A tryptophan on a helix was the most distinctive residue of the site, lying where several consecutive residues of a nanobody's CDR3 loop met the target, a bacterial NIPSNAP domain-containing protein.

Target sequence: MGKLMSGPIVEIRDYTIEAEWLEAYRQWAEEIAAPWLKANLDVIDFWMDCGIDADVGGSAPNVSPNGQPNVCWIIRWASKEDRDKGFAAFGSSPEWQAIWAQHPNANAYLHMNARFMEAVG

Starting nanobody (VHH, 122 residues): QWQLVESGGGLVQAGGSLRLSCTASGFTFSDHDMGWYRQTAGNEREWVAFITTDGSTFYADSVKGRFTISRDNAKNTVYLQMNSLKPEDTAVYYCATFPGHPDLLLRPALYWGQGTPVTVSS

A model of the two together, with the target as the first chain:
């Protein structure tokens, strides 16, 4: 009964941050945001572009004029329902609000996506 | 000038019902996710219910089955129908707005209302 909807998932979050703002974003993420996220959510890790060009291929690649993501972080959730509850609860956190007040530019996100996936096997 | 104005709070007997309203102005309401939160004295705000731009709804376990969130984009209003109220539901209730679905940022609430108090007597 509803077990396909209740299984453990990961949420893979990819961002493309404007090149002009990427260094400032890195500092904010490293010093404040990523440590807090790792302490308060079940984060696998938080990664940023390391200067190596992405390889893009396939028979019909989806190539963005904005480039490839330069930020990625992955969260474990017990279910999609727990994820949606967690995000709703997260929105009221005074600590997260204070961290976001220091964000270098909230308009610097050229592209964002979140993929929800389950383990194979 | 963003505004969120809650109304509909008051004193009610346990087992009773209230309907809260939150009317928005200053932004494109239909592009925003909306949430209801509540706070008791000495405690952090707790999430109650959430509704997305496309109408999907989510509820805290403590209110599921008793509370219903809905929205009327023509009236720029989000509602919380609270049935089978318990003394534990006594709190100040706040509405909050969030970027809608295309903005996948993990942002805090963009704006909060002033709150409407609800008291459920036993």
């Amino acid at each position: 009964m509803g077990k396909l909807m209740s299984g453990p998932i990961v949420e893979i979050r990819d961002y493309t941050i404007e090149a002009e703002w990427l260094e400032a974003y890195r500092q904010w993420a490293e010093e404040i945001a990523a440590p807090w996220l790792k302490a308060n959510l079940d984060v696998i890790d938080f990664w940023m572009d390391c200067g190596i060009d992405a390889d893009v291929g396939g028979s019909a690649p989806n190539v963005s004029p904005n480039g490839q993501p330069n930020v990625c972080w992955i969260i474990r959730w017990a279910s999609k329902e727990d994820r949606d509850k967690g995000f709703a609860a997260f929105g009221s956190s005074p600590e997260w609000q204070a961290i976001w007040a220091q964000h270098p530019n909230a308009n610097a996100y050229l592209h964002m996506n979140a993929r929800f996936m389950e383990a194979v096997g | 000038q963003w505004q969120l104005v809650e109304s509909g709070g008051g004193l009610v007997q346990a087992g009773g019902s209230l309907r809260l309203s939150c009317t928005a102005s200053g932004f494109t309401f239909s592009d925003h996710d909306m949430g209801w939160y509540r706070q008791t004295a000495g405690n952090e705000r707790e999430w109650v219910a959430f509704i997305t731009t496309d109408g999907s709804t989510f509820y805290a376990d403590s209110v599921k089955g008793r509370f219903t969130i809905s929205r009327d984009n023509a009236k720029n209003t989000v509602y919380l129908q609270m049935n089978s109220l318990k003394p534990e539901d006594t709190a100040v209730y706040y509405c909050a707005t969030f970027p809608g679905h295309p903005d996948l940022l993990l942002r805090p609430a963009l704006y909060w209302g002033q709150g409407t108090p609800v008291t459920v007597s036993s």

All structures and binding outcomes were computed rather than measured. Numbering runs sequentially along each chain and follows no antibody scheme.

At the start, binder Leu105 through Pro108 surrounded that tryptophan, Trp100, while framework and CDR2 residues lay along the target from Glu81 to Pro94. Each mutant of the nanobody was made from, and compared with, the best design so far, called the baseline.

## Mutant 1: Asp103 to Leu

Changing Asp103 to Leu in CDR3 seemed to help predicted binding. The aspartate had made no consistent target contact, whereas the leucine formed a backbone hydrogen bond to target Arg83. Because the bond involved the backbone, the uncharged side chain may have acted indirectly, letting the loop settle against the target. The edit was kept.

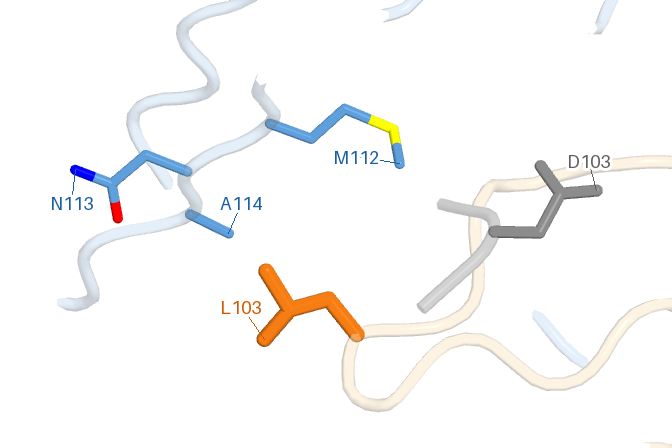
Asp103 to Leu near target Met112, Asn113 and Ala114, with the old binder laid onto the new pose, the old side chain gray, the new one orange and target residues blue. These views use one predicted model apiece and draw its polar contacts as dashes; the discussion ignores those that don't recur across predictions.

## Mutant 2: Arg107 to Ala

Carrying Arg107 to Ala in CDR3, the binder was predicted to bind less well than the baseline. Alanine still rested on target Trp100, but backbone hydrogen bonds from binder Arg45 to target Ser92 and from binder Leu106 to target Trp100 were lost. The long arginine may have helped position the surrounding backbone, and it was retained.

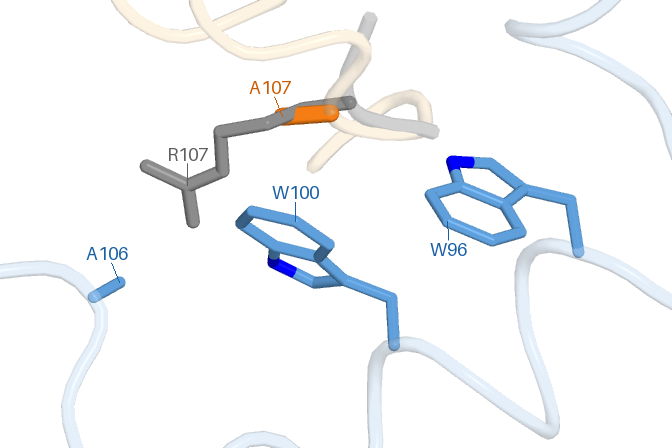
Arg107 to Ala beside target Trp96, Trp100 and Ala106.

## Mutant 3: Arg107 to Gly

After Arg107 to Gly, the modelled interface was plausibly far less stable. Arginine had leaned on target Trp100, but the mutant could not be placed reliably on the target. Glycine removes the side chain and frees the backbone, which could explain why it cost more than alanine. The baseline stood.

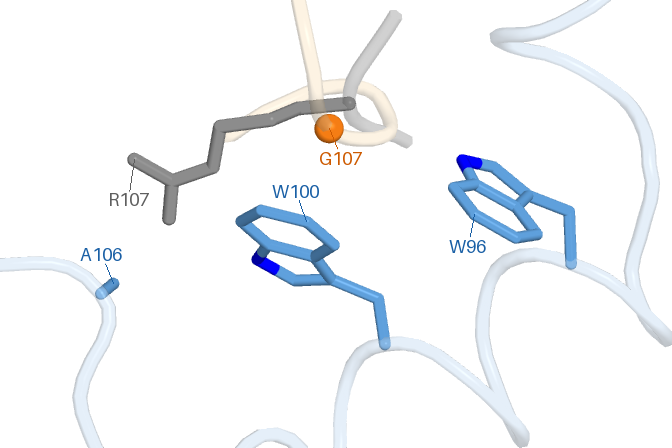
Arg107 to Gly with target Trp96, Trp100 and Ala106.

## Mutant 4: Phe98 to Leu

The predicted effect of Phe98 to Leu, in CDR3, was strongly detrimental. The phenyl ring had lain against target Gly91, and no trustworthy complex emerged with leucine. A helical glycine leaves backbone exposed, a surface that a flat ring probably covers better than a branched side chain. The edit was dropped.

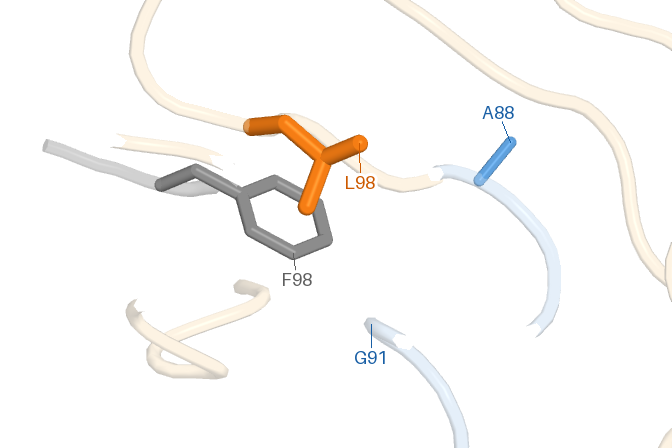
Phe98 to Leu near target Ala88 and Gly91.

## Mutant 5: Leu104 to Trp

Versus the baseline, the Leu104 to Trp mutant was expected to be the weaker binder. This CDR3 leucine had only grazed target Arg13 and Arg83, and tryptophan found no lasting contact. Binder Leu103 gained packing against target Met112 but lost its hydrogen bond to Arg83, while binder Leu105 exchanged target Tyr109 for Phe87. The bond from binder Arg45 to target Ser92 also disappeared. The bulky indole apparently displaced its neighbors, and the edit was not kept.

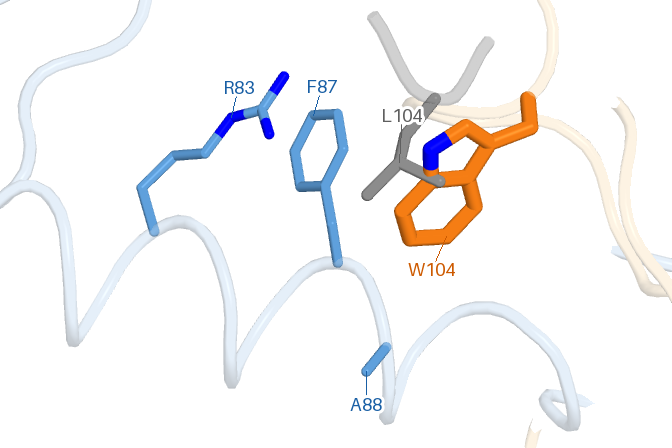
Leu104 to Trp with target Arg83, Phe87 and Ala88.

## Mutant 6: Phe98 to Gly

Phe98 to Gly was assessed as probably a much worse binder in the prediction. With the ring that had covered target Gly91 removed, no dependable binding mode remained. Two facing glycines would offer each other little to pack against. Phenylalanine stayed.

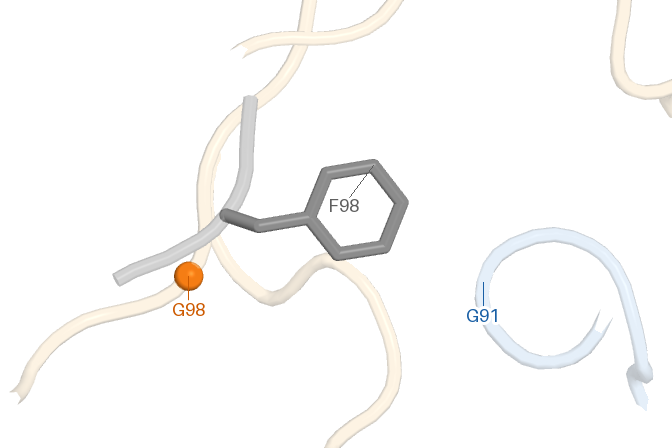
Phe98 to Gly beside target Gly91.

## Mutant 7: Phe98 to Gln

Changing Phe98 to Gln seemed to hurt predicted binding severely. The contact with target Gly91 gave way to an uncertain placement of the whole binder. A flexible, polar side chain did not replace the ring, and neither had leucine or glycine, suggesting a need for a broad aromatic face. The edit was discarded.

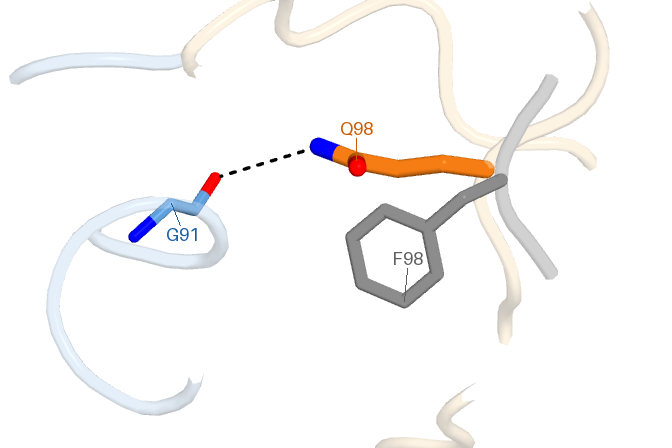
Phe98 to Gln beside target Gly91.

## Mutant 8: Pro108 to Leu

Carrying Pro108 to Leu in CDR3, the binder was greatly impaired in computed binding. Proline had nestled against target Trp96, Gln97 and Trp100, whereas the mutant yielded no credible complex. Proline's compact ring stacks well on aromatic residues and restrains the backbone, and leucine probably supplied neither property. The baseline was unchanged.

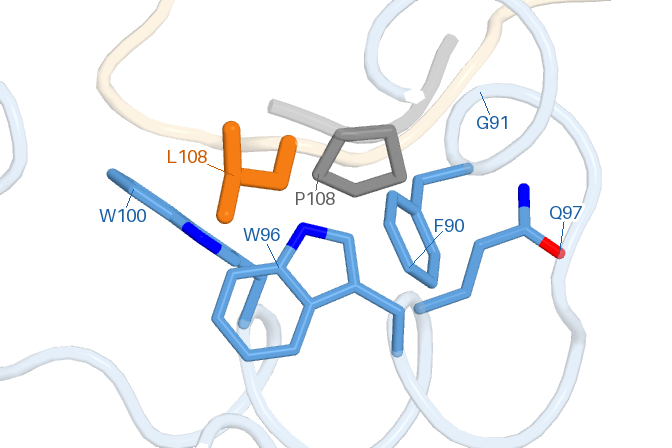
Pro108 to Leu, laid onto the earlier design's pose, with target Phe90, Gly91, Trp96, Gln97 and Trp100.

## Mutant 9: Phe58 to Ile

After Phe58 to Ile in CDR2, the modelled interface was plausibly more stable. Phenylalanine had touched only target Asp84, while isoleucine reached both Asp84 and Lys85. The smaller, branched side chain may have fitted better against the aliphatic parts of these charged helix residues. Ile58 joined Leu103 in the baseline.

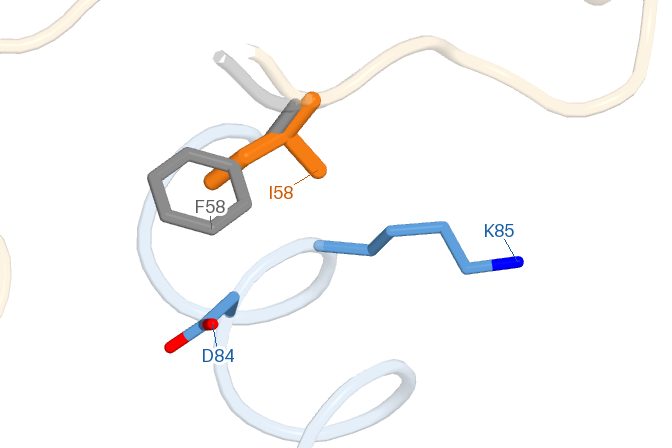
Phe58 to Ile beside target Asp84 and Lys85.

## Mutant 10: Phe98 to Leu

On the baseline containing Ile58, the predicted effect of Phe98 to Leu was again strongly detrimental. Without the ring on target Gly91, the binder's position could not be established. The CDR2 edit evidently did not relax the preference for phenylalanine, which was retained.

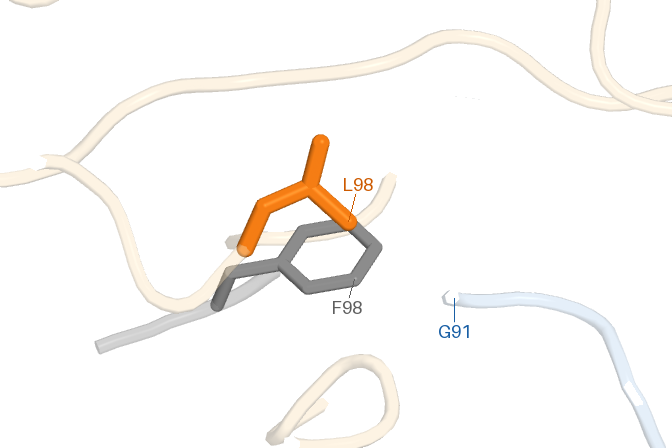
Phe98 to Leu with target Gly91.

## Mutant 11: Pro108 to Thr

Versus the baseline, the Pro108 to Thr mutant was expected to bind far more weakly. Threonine kept proline's contacts with target Trp96 and Trp100 but not Gln97. Binder Leu103 lost its hydrogen bond to target Arg83 and its packing against Asp84, and binder Arg45 lost its bond to target Ser92. Together with the leucine result, these scattered losses suggested that proline held the loop in shape. The edit was dropped.

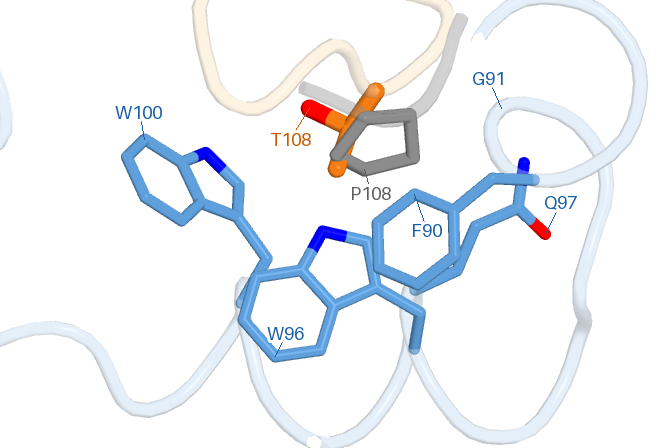
Pro108 to Thr with target Phe90, Gly91, Trp96, Gln97 and Trp100.

## Mutant 12: Arg107 to Gly

Arg107 to Gly, now alongside Ile58, gave what was probably a much worse binder by computation. Where arginine had packed against target Trp100, glycine only brushed Gly91, Trp96 and Trp100. Binder Trp47, Ile58 and Leu103 also parted from target Ala89, Lys85 and Asp84, respectively. A more flexible loop may have altered how the whole nanobody sat. Arginine stayed.

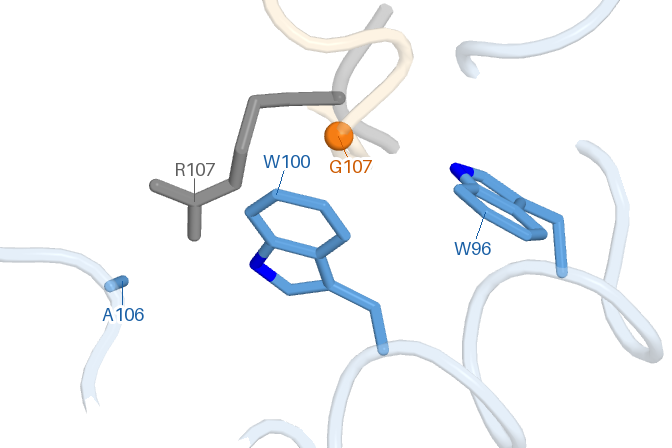
Arg107 to Gly near target Trp96, Trp100 and Ala106.

## Mutant 13: Leu105 to Glu

Changing Leu105 to Glu in CDR3 seemed to hurt predicted binding. Both side chains contacted Met112 on a target strand, but a carboxylate beside nonpolar methionine probably paid a cost for shedding water. Binder Lys64 also came close to target Lys85, a potentially repulsive pairing. The edit was not carried forward.

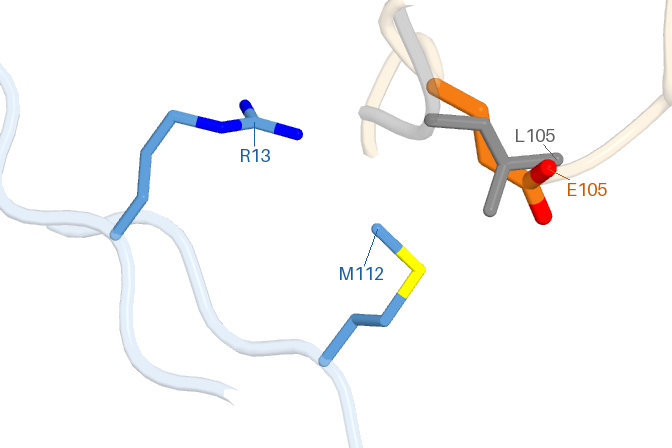
Leu105 to Glu beside target Arg13 and Met112.

## Mutant 14: Arg107 to Ile

Carrying Arg107 to Ile, the binder was impaired in modelled binding relative to the baseline. Isoleucine preserved the contact with target Trp100, but binder Ile58 separated from target Lys85, and binder Leu103 from target Asp84 and Phe87. As with alanine, touching the tryptophan was not enough, perhaps because arginine's length or charge supported the wider fit. The baseline stood.

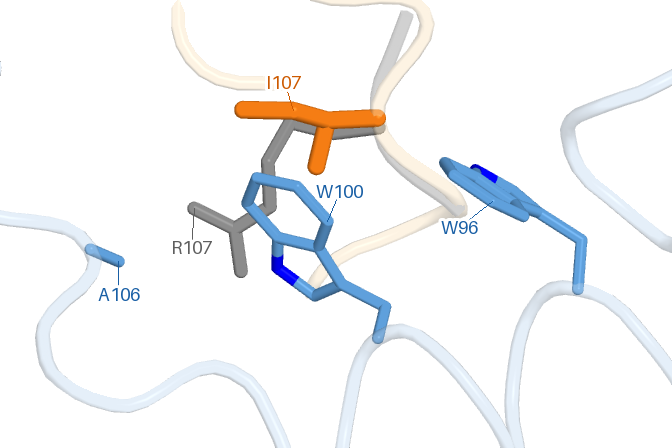
Arg107 to Ile with target Trp96, Trp100 and Ala106.

## Mutant 15: Leu103 to Met

After Leu103 to Met, the modelled interface was plausibly about as stable as before. Leucine had made a backbone hydrogen bond to target Arg83 and packed against Asp84 and Phe87, whereas methionine held no persistent contact. The contacts did not explain the neutral outcome. Leucine was retained.

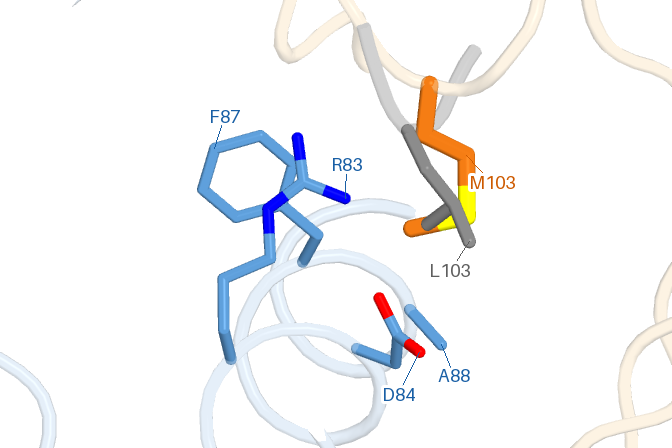
Leu103 to Met near target Arg83, Asp84, Phe87 and Ala88.

## Mutant 16: Pro102 to Phe

The predicted effect of Pro102 to Phe, in CDR3, was favorable. Proline had not engaged the target consistently, while phenylalanine lay across target Phe87, Ala88 and Gly91. Binder Arg107 additionally reached target Ala106, although binder Trp47, Phe50 and Ile58 lost contact with target Ala89, Ala88 and Lys85, respectively. Covering this nonpolar helix face with a ring probably outweighed those losses. The edit was kept.

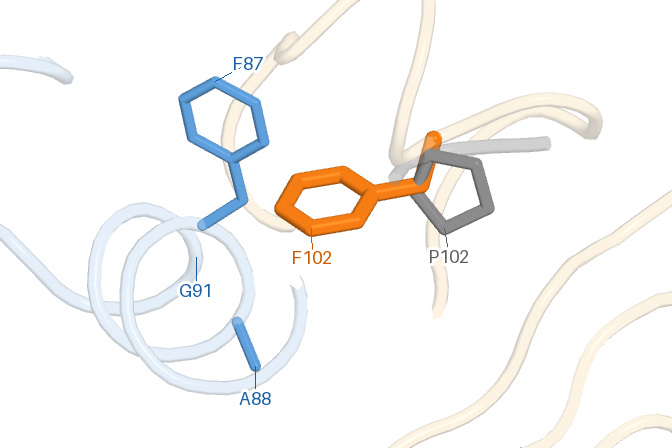
Pro102 to Phe beside target Phe87, Ala88 and Gly91.

## The best design and the target's preferences

The best design combined Phe58 to Ile, Pro102 to Phe and Asp103 to Leu. It was predicted to bind far better than the start, with a confidently modelled interface.

Final sequence: QWQLVESGGGLVQAGGSLRLSCTASGFTFSDHDMGWYRQTAGNEREWVAFITTDGSTIYADSVKGRFTISRDNAKNTVYLQMNSLKPEDTAVYYCATFPGHFLLLLRPALYWGQGTPVTVSS

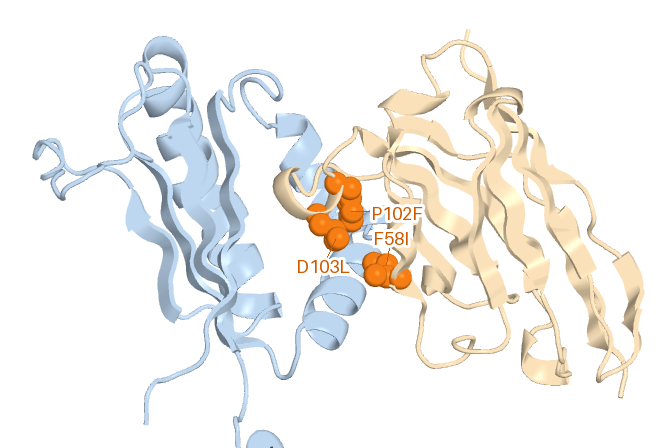
The whole final complex, with the target pale blue, the binder pale orange and side chains that differ from the start as orange spheres.

The predictions favored a largely nonpolar CDR3 with a restrained backbone. Binder Phe98 and Phe102 supplied aromatic rings over the helix at target Gly91, while binder Arg107 and Pro108 set a long side chain and a rigid ring against target Trp100. Binder position 103 preferred leucine or methionine to aspartate, positions 104 and 105 suited leucine near target Met112, and position 58 preferred isoleucine to phenylalanine.

Other contacts in the final model went untested. Binder Leu106 packed against target Trp73 and Phe87 and made backbone hydrogen bonds to Trp96 and Trp100. Binder Tyr37 and Ala109 hydrogen-bonded to the target backbone, binder Trp47 and Trp112 added framework packing, and binder Asp61 and Lys64 formed salt bridges with target Lys85 and Glu81, respectively.

In the binder, the predictions argued most strongly against removing the ring at 98, replacing Pro108 or putting glycine at 107. They also disfavored alanine or isoleucine at 107, tryptophan at 104 and acidic side chains at 103 or 105.